A tyrosine on a helix of phosphoheptose isomerase, from Organic Lake phycodnavirus 2, offered an antibody Fv both an aromatic ring and a hydroxyl. Nothing here was measured: all structures and binding effects were computational predictions.

Target sequence: MIYYIDIDGTICYTKGSDYDNSKPDLKKIKQVNELYDKGHEIHYWTSRGGMSGKDWYLFTIAQLNEWGCKFTSIKLGKPVYDKWVDDKAINEKDFFNG

Starting Fv: VH: QVQLQESGPGLVKPSETLSLTCTVSGGSINSILYLYGWIRQPPGKGLEWIGSILLGGFEYYNPSLKSRVTISVDTSKNQFSLKMNSMTAADTAVYYCARLTLFVRRRGGGGVYLYDDYWGQGTLVTVSS VL: QSALTQPPSVSGAPGQRVAISCTGSSANIRGYYAVHWYQQLPRTAPKLLIYGDNKRPSGVPDRFSGSQSGTSASLVITGLQPEDEADYFCQSTENNSADQVFGTGTKVTVL

Numbering runs sequentially along each chain; H: and L: mark the antibody's heavy and light chains, and target residues have no prefix. That tyrosine, Tyr57, initially met CDR-H2. CDR-H1 lay against Asn65 and Phe71, while CDR-H3 covered the helix from Leu58 to Glu66 and reached Asp20 in a loop. Each variant was built on the template, the best design so far, and compared with it.

The H:I32V, H:L54Y mutant was expected to bind more avidly than the starting Fv. H:Val32 kept the Phe71 contact and gained a backbone hydrogen bond to Asn65, while the larger H:Tyr54 reached Ile61 as well as Tyr57. Either could have helped, and the pair became the template.

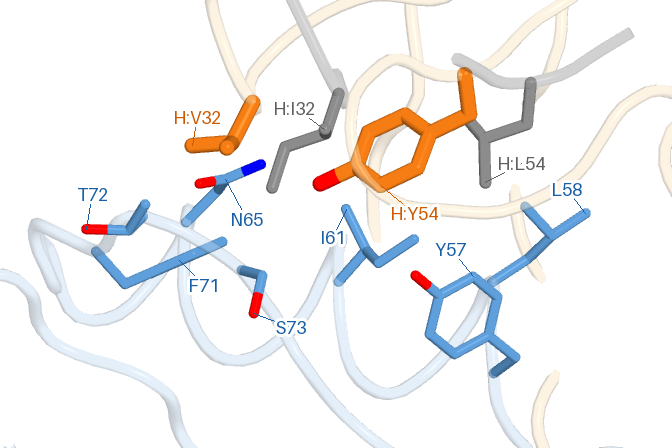
H:I32V and H:L54Y near Tyr57, Ile61, Asn65 and Phe71, with old side chains gray, new ones orange and target residues blue. Only one of the repeated predictions is pictured each time, with dashes for its possible hydrogen bonds; the text follows the consensus of the predictions, so the two can differ.

Here H:L33R, H:F58L, H:L102K and H:G111L lowered predicted binding. No reliable pose emerged. H:Leu102 had rested on Leu58, Ile61 and Ala62, so lysine plausibly brought charge onto a hydrophobic patch, though the cause was not isolated.

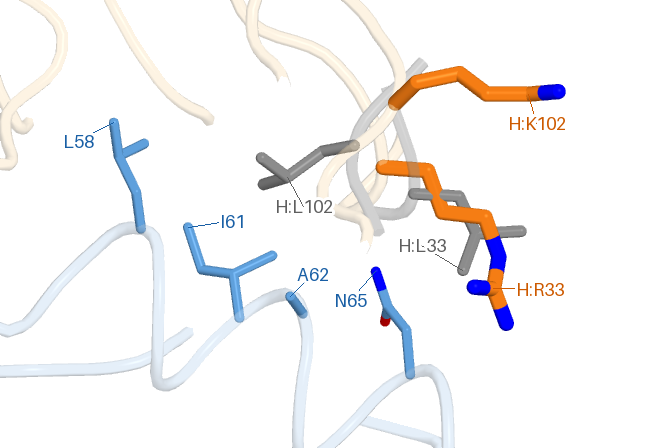
H:L102K and H:L33R with Leu58, Ile61, Ala62 and Asn65.

As a result of H:G56N, H:V104I and L:A34D, modelled affinity was lost. H:Val104 had packed along the helix, H:Gly56 had grazed Tyr57 and Ser73, and L:Ala34 had no consistent contact. The new complex was too uncertain to explain the loss.

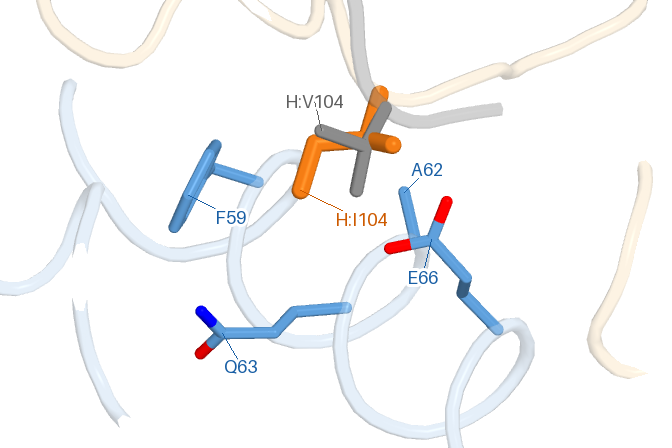
H:V104I with Phe59, Ala62, Gln63 and Glu66.

The H:L33Q, H:V104I, H:V112A mutant was predicted to bind more avidly than the template. H:Gln33 stayed against Asn65, a reasonable polar match, H:Ile104 covered Phe59, Ala62 and Gln63, and H:Ala112 still touched Phe59. Meanwhile H:Leu35 and H:Tyr60 settled onto Leu58, perhaps improving hydrophobic burial. All three substitutions were kept, so isoleucine alone probably had not caused the previous loss.

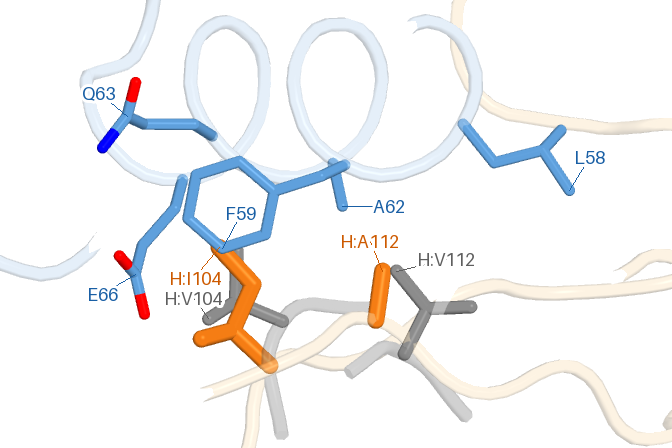
H:V104I and H:V112A with Phe59, Ala62 and Gln63.

Here H:Q33N and H:F58K sharply lowered predicted binding. H:Asn33 hydrogen-bonded to Asn65, and H:Lys58 formed a salt bridge with Asp55 while staying on Tyr57. However, the phenylalanine's contact with Leu76 disappeared, and H:Ala112 left Phe59. Exposed polar bonds compete with water and may not have repaid the lost packing.

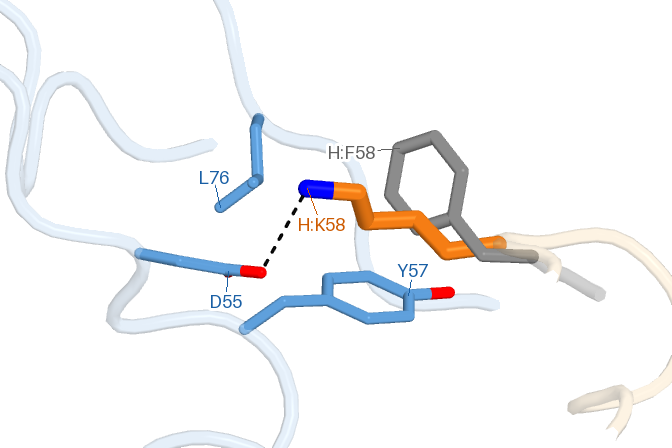
H:F58K with Asp55, Tyr57 and Leu76.

As a result of H:F58R, H:L102F, H:I104V and H:G111D, computed affinity fell. H:Arg58 kept the Tyr57 and Leu76 contacts and paired with Asp55, while H:Asp111 paired with Lys54. Yet H:Phe102 lost Ala62 and H:Val104 lost Gln63, suggesting that the salt bridges came with a poorer fit along the helix.

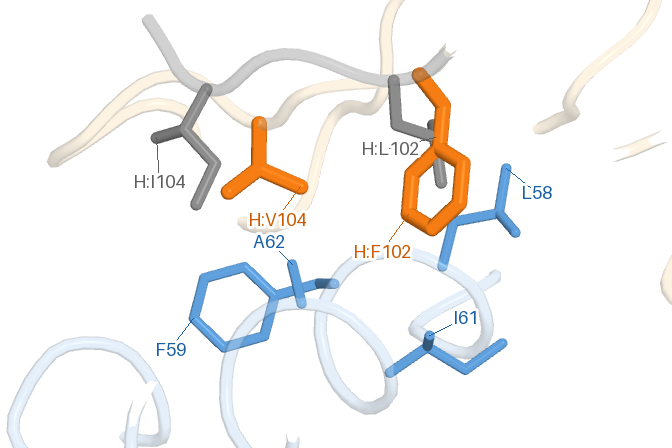
H:I104V and H:L102F with Leu58, Phe59, Ile61 and Ala62, the old binder overlaid on the new pose.

The H:Q33N, H:L55M mutant was expected to bind far less avidly than the template. H:Gln33 had packed against Asn65, whereas H:Leu55 had no stable partner. The variant could not be placed with confidence, leaving the drop unexplained.

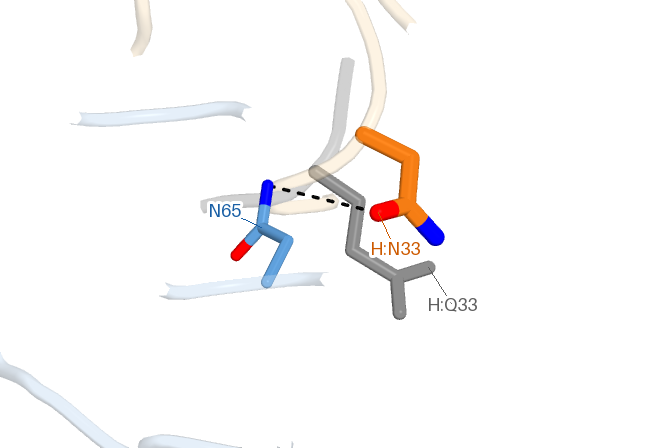
H:Q33N with Asn65.

Here H:Q33N, H:F58K, H:Y60F and H:R107G raised predicted binding. H:Asn33 only brushed Asn65, and H:Lys58 lay on Tyr57 without reaching Leu76. H:Phe60 shifted from Leu58 to Tyr57. H:Gly107, replacing an arginine without steady contacts, offered its backbone to Asp20, which also gained a salt bridge from H:Arg106. The first two substitutions had fared badly on this same template, so H:Y60F, H:R107G or both apparently made the difference. All four were carried forward.

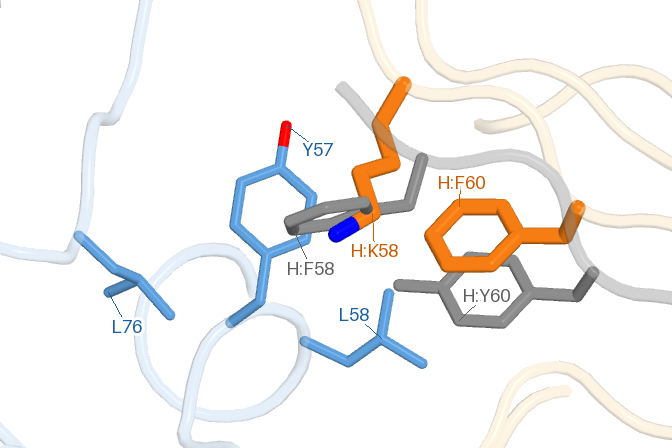
H:Y60F and H:F58K with Tyr57, Leu58 and Leu76.

As a result of H:G56D, H:G110A and H:G111Y, modelled affinity declined. H:Asp56 hydrogen-bonded to Tyr57 and the Ile74 backbone. H:Ala110 traded glycine's backbone bond to Asp20 for packing against Asp20, Trp56 and Phe59, while H:Tyr111 hardly met Phe59. H:Gly107 also lost its Asp20 bond, so a disturbed CDR-H3 may have outweighed the new contacts.

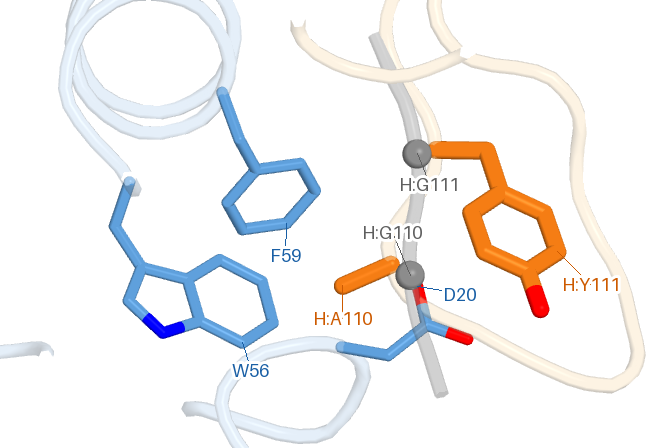
H:G110A and H:G111Y with Asp20, Trp56 and Phe59.

The H:L55M, H:G56D mutant was predicted to bind more avidly than the template. Neither position had held a steady contact. Now flexible H:Met55 lay across Phe71 and Thr72, while H:Asp56 packed against Ser73 and hydrogen-bonded to Tyr57 and the Ile74 backbone, both able to donate to a carboxylate. H:Tyr54 also reached Phe71. Both substitutions were kept, though each had earlier appeared in a losing combination.

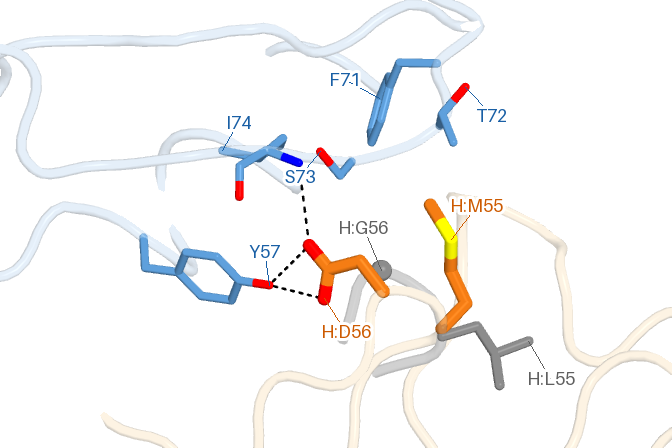
H:G56D and H:L55M with Tyr57, Phe71, Thr72, Ser73 and Ile74.

Here H:Y54M and H:F60V greatly lowered predicted binding. H:Tyr54 had spanned Ile61 and Phe71, but methionine only skimmed the helix, and H:Val60 did not hold Tyr57. The H:Val32 bond to Asn65 and the H:Asp56 bond to Ile74 also vanished. The two rings had probably helped seat their neighbours.

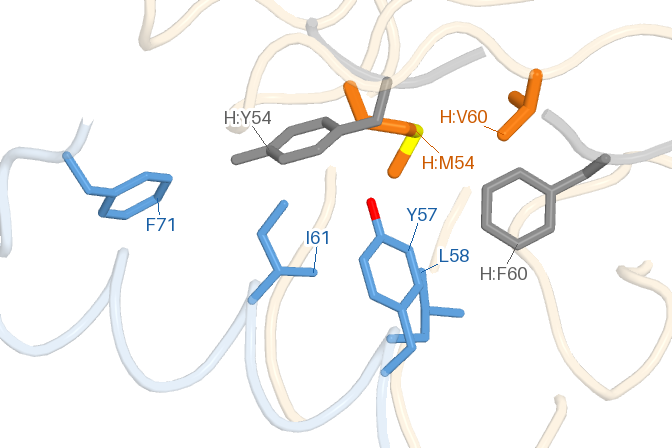
H:Y54M and H:F60V with Tyr57, Leu58, Ile61 and Phe71.

As a result of H:F60E, H:G109L, H:G111Q and L:S97I, computed affinity dropped steeply. There was no dependable pose to inspect. The variant removed a ring from Tyr57 and enlarged three residues that had only grazed the target, and any of these could have mattered.

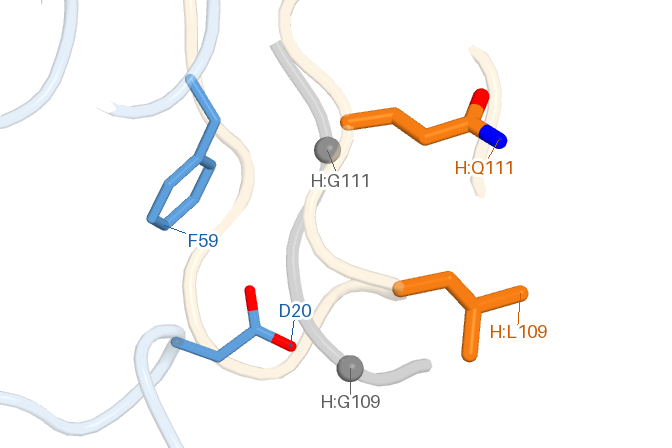
H:G109L and H:G111Q with Asp20 and Phe59.

The H:G110A, H:G111Y mutant was expected to bind less avidly than the template. H:Ala110 kept its Asp20 bond this time and added packing on Asp20 and Phe59, but H:Tyr111 found little to touch, and H:Gly107 again released Asp20. The pair alone thus sufficed for a loss, perhaps because the loop needed glycine's conformational freedom.

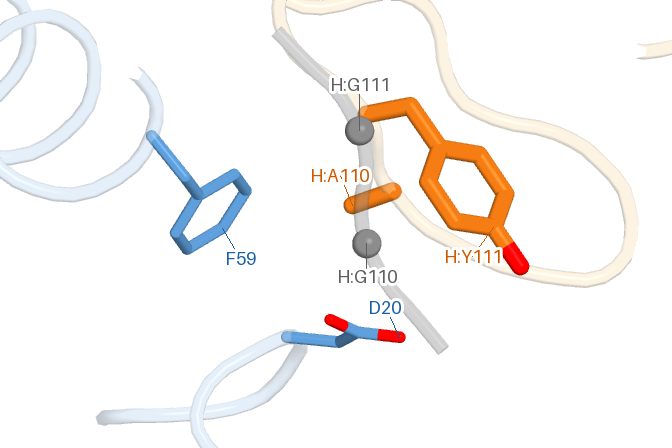
H:G110A and H:G111Y with Asp20 and Phe59.

Here H:G111Y and H:Y113S lowered predicted binding. H:Tyr111 merely brushed Lys54 and Phe59, and position H:113 had no steady contact before or after. Nearby glycines gained backbone bonds, but H:Ile104 left Gln63, H:Met55 left Thr72 and H:Arg106 lost its bond to the Asp20 backbone, suggesting an unhelpful rearrangement.

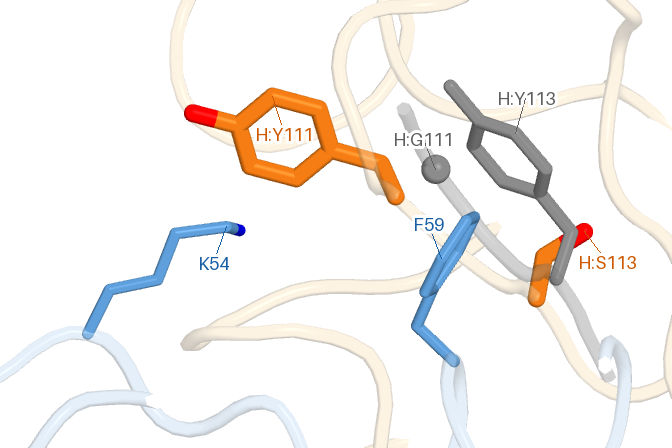
H:G111Y and H:Y113S with Lys54 and Phe59.

As a result of H:N33S, H:D56S, H:L102F and H:L114S, much modelled affinity was lost. H:Ser33 remained marginal at Asn65, and H:Ser114 lost a faint touch on Leu58, which H:Phe102 now reached. The shorter H:Ser56 kept the Tyr57 bond but not Ser73 or Ile74, and H:Tyr54 and H:Met55 both left Phe71. Loosening of CDR-H2 was a plausible cause.

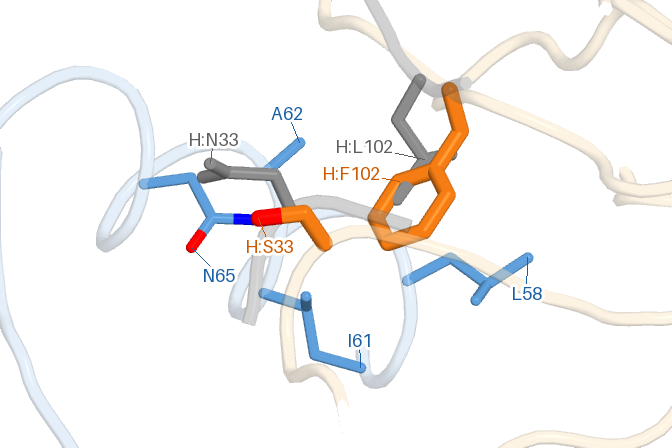
H:L102F and H:N33S with Leu58, Ile61, Ala62 and Asn65.

The H:N33Y, H:F60D mutant was predicted to bind far less avidly than the template. H:Tyr33 gained packing on Asn65 and Phe71 and a hydrogen bond to the Cys69 backbone. However, H:Asp60 lost Tyr57, and H:Tyr54 and H:Met55 came off Phe71. The new ring may have displaced them, or removing the old one may have unseated CDR-H2.

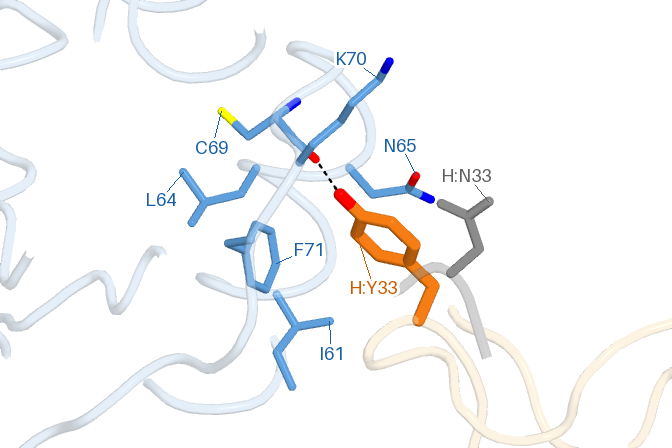
H:N33Y with Ile61, Asn65, Cys69 and Phe71.

The best design was therefore the template established by H:L55M and H:G56D. It also carried H:I32V, H:L33N, H:L54Y, H:F58K, H:Y60F, H:V104I, H:R107G and H:V112A, and was predicted, with a confidently modelled interface, to bind far better than the start.

Final Fv: VH: QVQLQESGPGLVKPSETLSLTCTVSGGSINSVNYLYGWIRQPPGKGLEWIGSIYMDGKEFYNPSLKSRVTISVDTSKNQFSLKMNSMTAADTAVYYCARLTLFIRRGGGGGAYLYDDYWGQGTLVTVSS VL: QSALTQPPSVSGAPGQRVAISCTGSSANIRGYYAVHWYQQLPRTAPKLLIYGDNKRPSGVPDRFSGSQSGTSASLVITGLQPEDEADYFCQSTENNSADQVFGTGTKVTVL

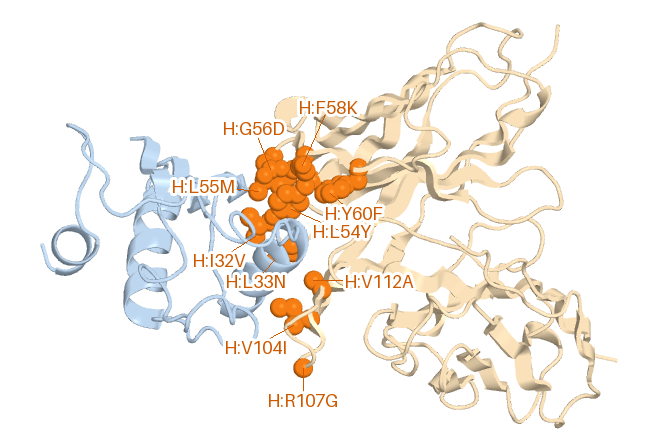
The final complex, target pale blue and binder pale orange, with side chains that differ from the start as orange spheres.

The predictions favored a heavy-chain grip on the helix and both its flanks, though substitutions always came in groups, so single-position preferences remained inferences. Around Tyr57, Ile61 and Phe71, they favored aromatic rings at H:54 and H:60, methionine at H:55, valine at H:32 and an aspartate at H:56 to accept hydrogen bonds. Along the helix, aliphatic H:Leu102 and H:Ile104 suited Phe59, Ile61 and Ala62, with small H:Ala112 beside Phe59. At the acidic flank, H:Arg106 paired with Asp20 and Glu66, while H:Gly107 and H:Gly110 presented backbone to Asp20.

They disfavored combinations that put small or acidic residues at H:60, lysine or phenylalanine at H:102, or side chains on the glycines from H:109 to H:111. H:Asn33 and H:Lys58 were acceptable only in the company of other changes, and variants that gained salt bridges to Asp55 or Lys54 while giving up existing packing were all predicted to bind less well.